# Reading a nanobody interface on ThiS

Our nanobody covers a patch of strands and loops on ThiS, a sulfur carrier protein from Verrucomicrobiae, from the end of a helix to the C-terminal tail. Hydrophobic side chains lie here among charged ones. Every structure and binding effect we discuss is inferred by computation, and none has been observed.

Target sequence: MKITINGEEREFAVEVDSVPLEELLRRHLELGDAPVLVEQNGKALLKKEFSNAQISEGDVLEIVRMVAGG

Starting nanobody: QVQLQESGGGLVQPGGSLRLSCAASGDFSSLYAVGWYRQAPGHQRELVAVKTNRHFTFYTESVKGRFTISRDNARKMVYLQMNSLKPEDTAVYYCNAEKYSFSDGGFTSEHYWGQGTQVTVSS

Here is the predicted structure of the unmutated complex.
């Protein structure tokens, strides 16, 4: 699966047509529980939408890591 | 690497406006995202606005329609125009920038901070 993240093309070895956003963040980007802002194909995702978001071949993501408060 | 210096804070009445400025020195072109955080006494620091070097811009809900972030790459400046100010906007405002990289350990980022500038909204 080949996608663009922050303007850089990335390829991930997956057997399926799509992966959950939360799997991409946790496993493939190793962000764990870090707070992030995500835009998918020009749409800013609300935090509550993360659990249902699917990332597909050719998607364009913008990811900003927030600094956790306190 | 990168140093950030805020200015433009001060005392203003409710409904007033302020424009915060953040001057960057060093390698500004390596910064993916620039933004503003704020921290009120007794509260955790919160994100106010962020703007990437691409097309993504984000505002926290409480400031949408009142605050505008802008970025001038040629002058190495970040701005926050704050209109219709409320007492709840009283805080120290921090300029922030993010540089990220992809590595064998995944997505990593480094954040740079200014010293903060006080904004006080009071009668």

Numbering runs sequentially along each chain, without an antibody scheme. Substitutions are always in the nanobody, and each variant is built on and compared with the baseline, the best design so far.

## 1. Positions 98 and 105

We begin in CDR3 with Glu98→Asn/Gly105→Leu. Glu98 packs against the target's Arg65 and hydrogen-bonds to its backbone, while Gly105 only grazes the target.

The pair is predicted to destabilize the complex, so we discard it. Asn98 hardly reaches Arg65, and Leu105 finds little to touch. The shorter side chain at 98 probably costs a useful bond.

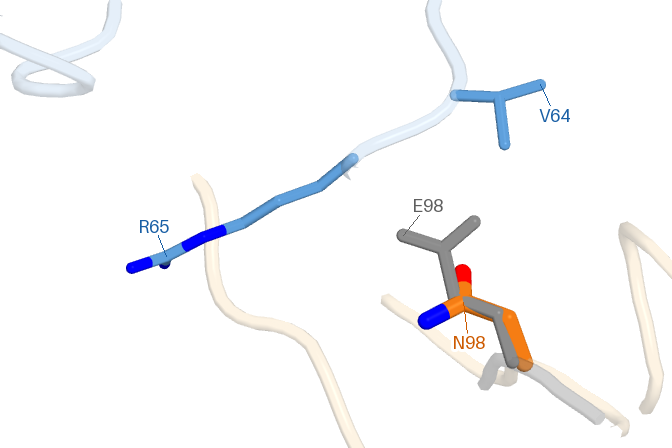
Glu98→Asn near target Val64 and Arg65, with the old side chain gray, the new one orange and target residues blue. Only one of the repeated predictions is pictured each time, with dashes for its possible hydrogen bonds; the text goes by what most predictions agree on, which may be fewer bonds.

## 2. Positions 32 and 98

Tyr32→Pro/Glu98→Ser revisits Arg65's partner and also changes a CDR1 tyrosine that hydrogen-bonds to the target's Asn6 and Glu62.

Again the prediction is destabilization, and the starting design stays. Neither new residue holds a steady contact, and the nanobody's Tyr100 loses its hold on target Asn6. Either shortened side chain could be responsible.

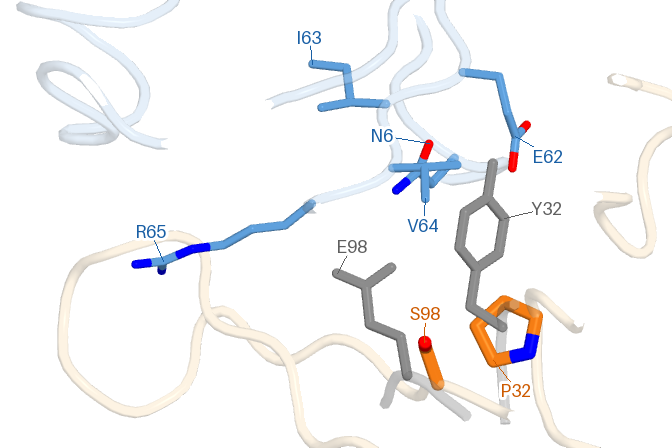
Tyr32→Pro/Glu98→Ser beside target Asn6, Glu62, Val64 and Arg65.

## 3. Positions 105 and 108

Next is Gly105→Asn/Thr108→Arg, in CDR3. The glycine brushes the target's Leu29 and Glu30, and the threonine has no steady partner.

This variant is predicted to stabilize the complex and becomes the baseline. Arg108 forms a salt bridge with target Glu30, while Asn105 remains peripheral. The new charge pair is the likelier explanation, although the two substitutions are not tested separately.

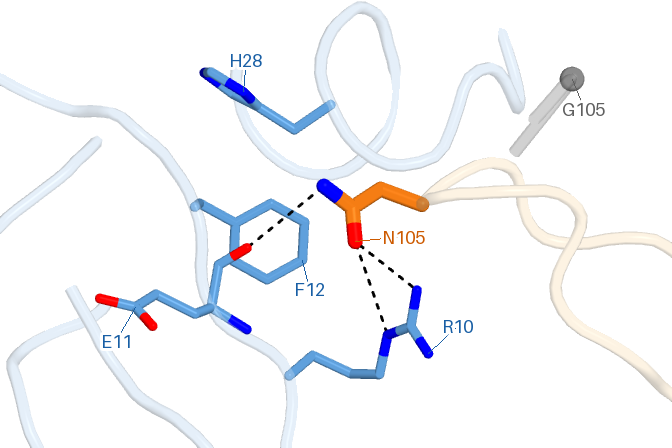
Gly105→Asn near target Arg10, Phe12 and His28, with the old binder laid onto the new pose.

## 4. Positions 56 and 58

Phe56→Leu/Phe58→His takes us to CDR2. Both rings rest against the target's Leu37, and Phe56 also covers its Val38, Glu39, Ala44, Glu62 and Val64.

The model predicts a more stable complex, and we carry both substitutions forward. His58 retains the Leu37 contact. Leu56 covers less surface, but its backbone now hydrogen-bonds to Glu62, as do the nanobody's Thr52 and the backbone of His55. Nanobody Arg54 gives up its salt bridge to that glutamate. Perhaps the smaller side chains let the loop settle around the carboxylate.

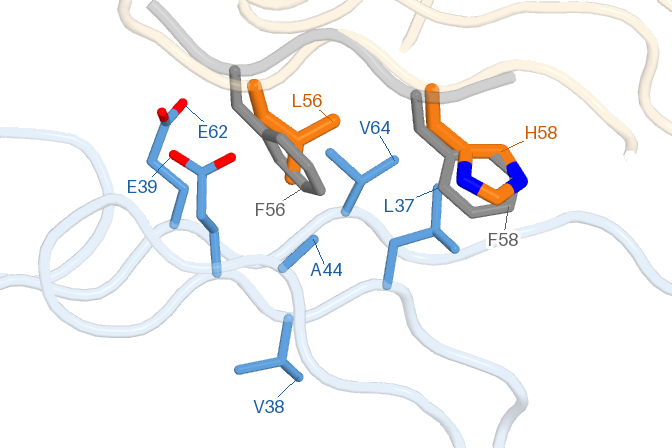
Phe56→Leu/Phe58→His beside target Leu37, Glu39, Glu62 and Val64.

## 5. Positions 56 and 108

Consider Leu56→Arg/Arg108→Tyr. The leucine lies across target Leu37, Glu39, Glu62 and Val64, and the arginine pairs with target Glu30.

Predicted stability falls, so we keep the baseline. Arg56 gains a salt bridge to Glu39 but leaves Leu37 and Val64, and CDR2's new hydrogen bonds to Glu62 disappear. Tyr108 offers Glu30 only a neutral hydrogen bond. The added charge pair apparently cannot repay these losses.

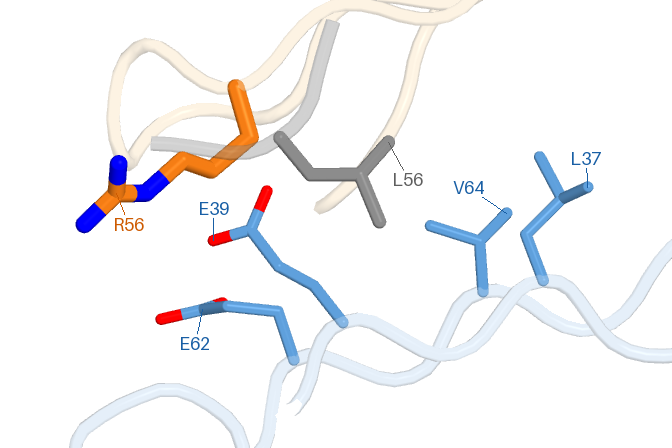
Leu56→Arg with target Leu37, Glu39, Glu62 and Val64.

## 6. Positions 107 and 108

With Phe107→Pro/Arg108→Lys, we change Glu30's partner and its neighbor. Phe107 packs against target Leu31 and Ile63 and makes a backbone-to-backbone hydrogen bond with target Leu29.

A large destabilization is predicted, and we drop the pair. Pro107 touches Leu29 and Glu30, but proline has no amide hydrogen to donate, and both the bond and the old packing vanish. Lys108 finds no steady partner despite its charge. Both losses may contribute.

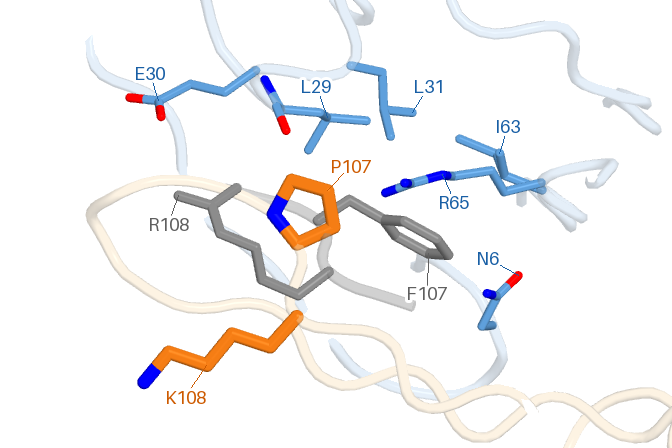
Phe107→Pro/Arg108→Lys near target Leu29, Glu30, Leu31 and Ile63.

## 7. Positions 102 and 108

Phe102→Ile/Arg108→Pro pairs another change at the Glu30 salt bridge with one at a CDR3 ring that lies against target Ile5, Glu8 and Arg10.

This variant is predicted to destabilize the complex greatly and goes no further. Ile102 still touches Glu8 and Arg10 but misses Ile5, and Pro108 has no lasting contact. Shorter hydrophobic reach and a missing salt bridge are both plausible causes.

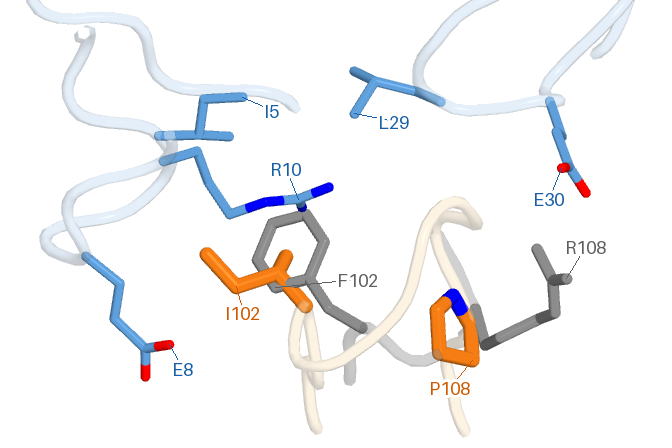
Phe102→Ile/Arg108→Pro with target Ile5, Glu8, Arg10 and Glu30.

## 8. Positions 56 and 58

Back in CDR2, we try Leu56→Tyr/His58→Lys. Both old residues touch target Leu37, and the leucine's backbone bonds to target Glu62.

The complex comes out less stable in the prediction, leaving the baseline unchanged. Packing at both positions survives, but residue 56 and nanobody Thr52 lose their hydrogen bonds to Glu62, and Arg54's salt bridge returns. A bulky ring may push the loop back toward its original arrangement.

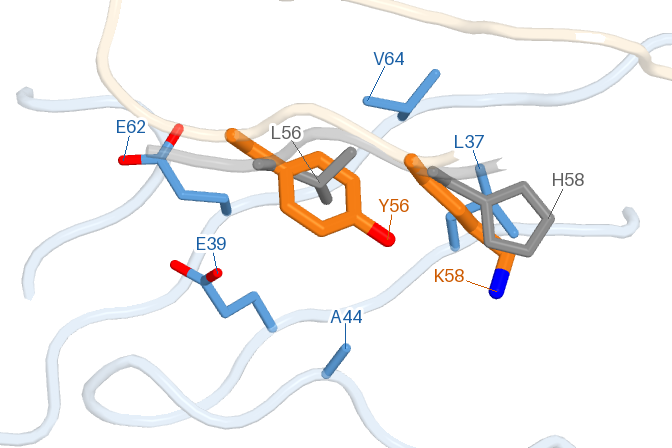
Leu56→Tyr/His58→Lys beside target Leu37, Glu39, Glu62 and Val64.

## 9. Positions 33, 102 and 105

Now take Ala33→Ile/Phe102→Val/Asn105→Asp. Ala33, in CDR1, touches target Val64, Phe102 spans target Ile5, Glu8 and Arg10, and Asn105 skims the surface.

Together they are predicted to destabilize the complex severely, and none is kept. Ile33 still touches Val64, but Val102 retains only Arg10, and Asp105 brings a negative charge near target Glu30. Lost packing at 102 is one likely cost, with crowding at 33 another possibility.

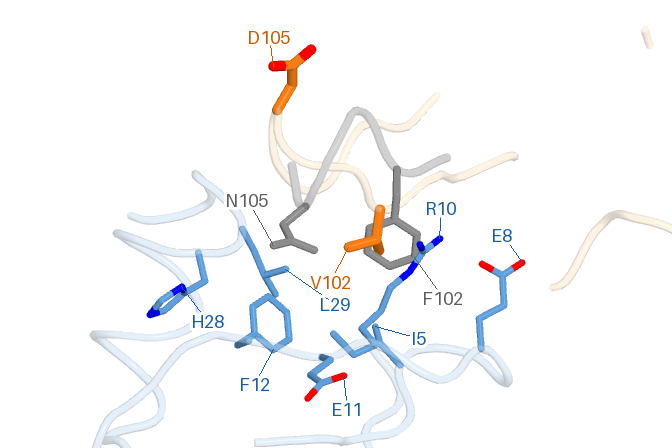
Phe102→Val/Asn105→Asp near target Ile5, Glu8, Arg10 and His28.

## 10. Positions 56, 105 and 111

Leu56→Phe/Asn105→Gly/His111→Phe restores two starting residues, one at target Glu62 and one at the interface's edge. It also replaces a CDR3 histidine that bonds to the backbone of target Arg65 and packs against Val67.

We get a predicted destabilization and retain the baseline. Phe111 trades its hydrogen bond for packing on Arg65, and Gly105 barely makes contact. With Phe56, the bonds from nanobody residues 52, 55 and 56 to Glu62 disappear, which again suggests that a ring disturbs CDR2.

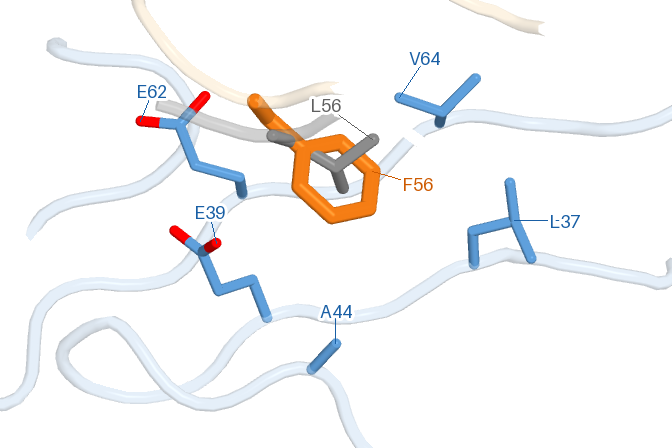
Leu56→Phe with target Leu37, Glu39, Glu62 and Val64.

## 11. Positions 32, 33 and 105

In Tyr32→Gln/Ala33→Val/Asn105→Gln, the old tyrosine bonds to target Asn6 and Glu62, the alanine meets target Val64, and the asparagine is peripheral.

Predicted stability drops sharply, so these are set aside. Gln32 holds no steady contact, Val33 keeps Val64, and Gln105 only brushes target Glu30. The nanobody's Thr52 and His55 also let go of Glu62, suggesting that changes in CDR1 can unsettle CDR2.

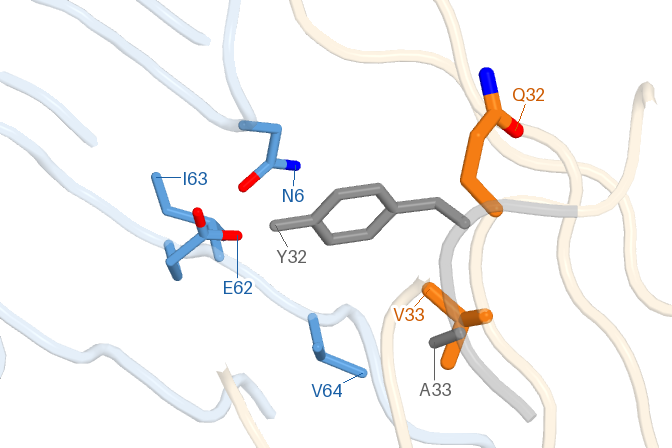
Tyr32→Gln/Ala33→Val beside target Asn6, Glu62 and Val64.

## 12. Positions 105 and 106

Asn105→His/Gly106→Asn alters two CDR3 residues that only graze the target around His28 and Leu29.

The pair is predicted to destabilize the complex, and we leave it behind. His105 stays marginal and Asn106 packs against target Glu30, while contacts with target Val64 and Asn6 thin out elsewhere. The local contacts do not explain the result, though the loop may need glycine's flexibility.

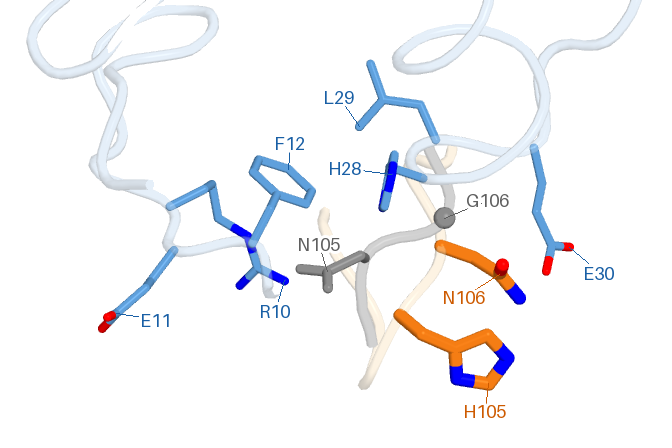
Asn105→His/Gly106→Asn near target His28, Leu29 and Glu30.

## 13. Positions 100, 104 and 105

Staying in CDR3, we make Tyr100→Lys/Asp104→Val/Asn105→Ile. Tyr100 packs against and hydrogen-bonds to target Asn6 and Glu8. Asp104's backbone bonds to target Arg10, and Asn105 touches little.

The computed effect is strongly destabilizing, so the baseline stands. Lys100 forms a salt bridge with Glu8 but abandons Asn6. Val104 loses Arg10, and Ile105 finds almost nothing to pack against. One charge pair seems a poor exchange for several fitted contacts.

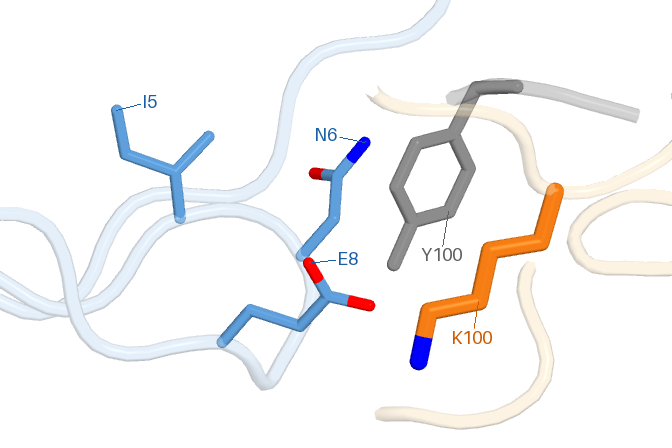
Tyr100→Lys with target Ile5, Asn6 and Glu8.

## 14. Positions 33 and 107

Ala33→Ser/Phe107→Ala changes two nonpolar contacts, the alanine's with target Val64 and the ring's with target Leu31 and Ile63.

The predicted complex is far less stable, and we discard both. Ser33 scarcely touches Val64. Ala107 preserves the backbone bond to target Leu29 and packs there, but reaches neither Leu31 nor Ile63. That bond alone appears insufficient when hydrophobic packing is lost.

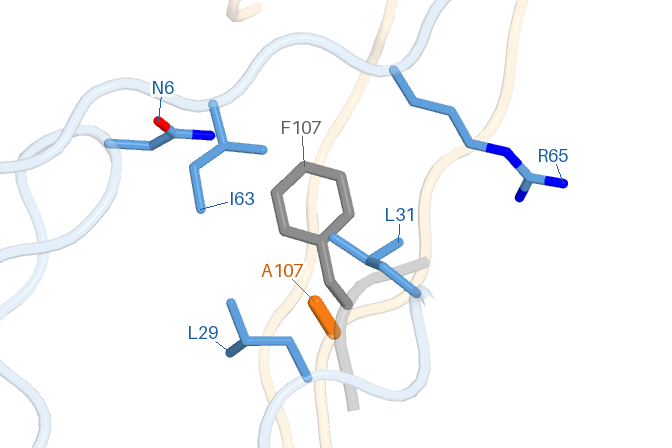
Phe107→Ala near target Leu29, Leu31 and Ile63.

## 15. Positions 33 and 55

Ala33→Pro/His55→Arg involves the Val64 contact again, along with a CDR2 histidine. His55 hydrogen-bonds to target Glu39, rests against Gly42 and bonds to Glu62 through its backbone.

Here the model predicts a major destabilization, and neither substitution is kept. It cannot place the nanobody with confidence, so there are no reliable contacts to explain why. Proline might distort CDR1, or arginine might not fit.

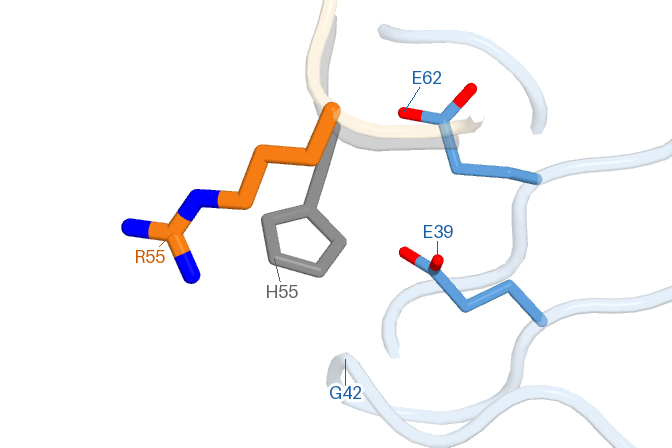
His55→Arg with target Glu39, Gly42 and Glu62.

## 16. Positions 32 and 54

Now we test Tyr32→Phe/Arg54→Tyr. Tyr32 hydrogen-bonds to target Asn6 and Glu62, while Arg54, in CDR2, lies against target Asn6 and Gly7.

This pair is predicted to destabilize the complex markedly and is dropped. Phe32 still packs on Asn6 but makes neither bond. Tyr54 adds contact with Glu62, and farther away nanobody Arg108 loses its salt bridge. The missing hydroxyl at 32 probably matters, although Tyr54 could share responsibility.

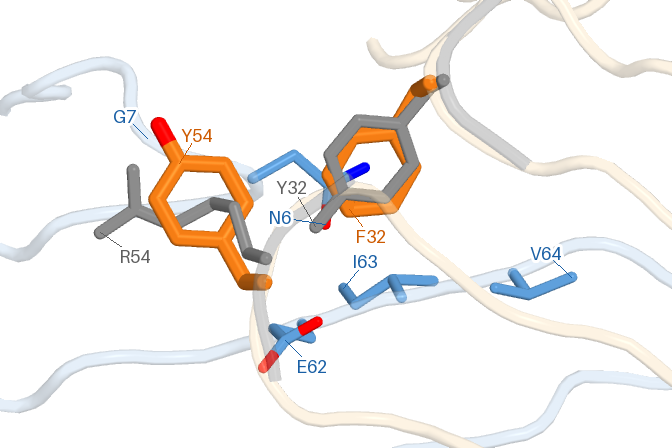
Tyr32→Phe/Arg54→Tyr beside target Asn6, Gly7 and Glu62.

## 17. Positions 54, 107 and 111

Arg54→Gly/Phe107→Leu/His111→Phe spans CDR2 and CDR3. On the target, Arg54 touches Asn6 and Gly7, Phe107 engages Leu29, Leu31 and Ile63, and His111 meets Arg65 and Val67.

The combination is predicted to stabilize the complex, giving us a new baseline. Leu107 preserves the ring's contacts, Phe111 packs on Arg65 and Val67, and Gly54 barely touches the target. Nanobody His55 and Tyr100 gain bonds to the backbones of target Gly42 and Arg65, respectively, though Tyr32 loses its bond to Asn6. Glycine may let CDR2 relax, but no single substitution can take the credit.

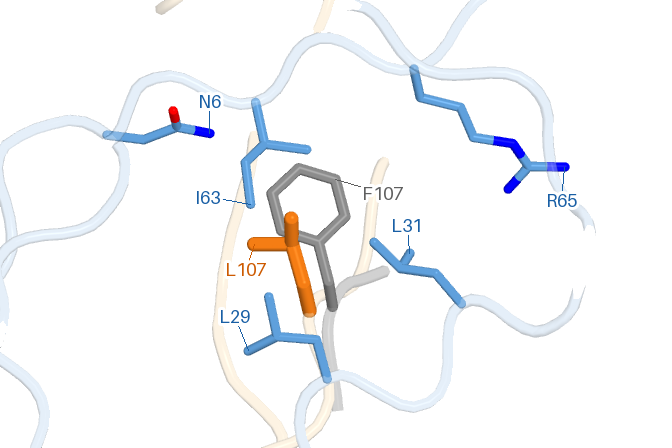
Phe107→Leu with target Leu29, Leu31 and Ile63.

## 18. Positions 98, 102 and 109

Glu98→Met/Phe102→His/Ser109→Trp lies entirely in CDR3. Glu98 bonds to the backbone of target Arg65, Ser109 grazes that residue, and Phe102 covers target Ile5, Glu8 and Arg10.

The prediction is a large loss of stability, so the baseline holds. Met98 packs on target Val64, His102 keeps its packing and bonds to Arg10, and Trp109 reaches target Leu31, Ile63 and Arg65. Yet nanobody Glu98 and Tyr100 no longer supply bonds to Arg65's backbone, and His55 loses its bond to target Gly42. Those polar contacts may outweigh the added packing.

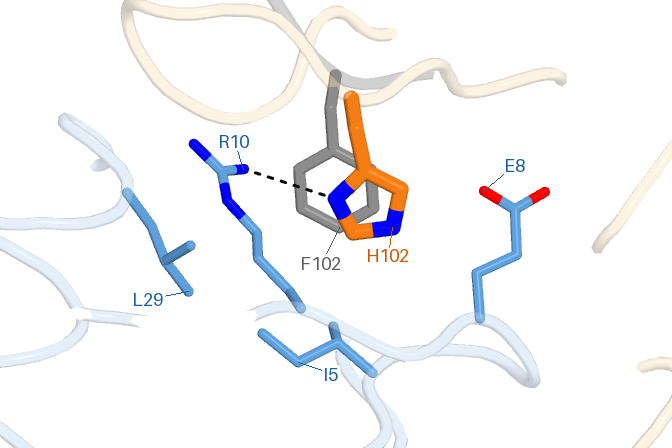
Phe102→His with target Ile5, Glu8, Arg10 and Leu29.

## What this surface asks of a binder

The best design is variant 17, which includes the substitutions from variants 3 and 4. It is predicted to form a far more stable complex than the starting nanobody, with a confidently modelled interface.

Final sequence: QVQLQESGGGLVQPGGSLRLSCAASGDFSSLYAVGWYRQAPGHQRELVAVKTNGHLTHYTESVKGRFTISRDNARKMVYLQMNSLKPEDTAVYYCNAEKYSFSDNGLRSEFYWGQGTQVTVSS

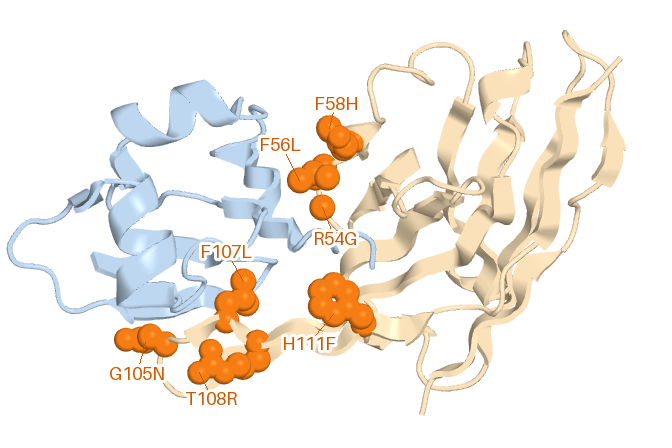
The final complex, with the target pale blue, the binder pale orange and side chains that differ from the start as orange spheres.

Since substitutions always came in groups, preferences at single positions remain inferences. Around target Glu62, the predictions favor hydrogen bonds from nanobody Tyr32, Thr52 and the backbones of His55 and Leu56. They favor a small Ala33 against target Val64, and leucine over a ring or arginine at 56.

In CDR3, they favor Glu98 bonded to the backbone of target Arg65, an aromatic Tyr100, and Phe102 across target Ile5, Glu8 and Arg10. Position 107 suits leucine or phenylalanine, which reach target Leu31 and Ile63 while preserving the backbone bond to Leu29. Position 108 suits arginine, paired with target Glu30. Nanobody Tyr37, Phe111 and Trp113 complete the interface at target Val67.

The predictions argue against proline in these contacting loops, against shortening side chains that reach hydrophobic patches, and against adding bulk or a salt bridge at the expense of well-placed hydrogen bonds.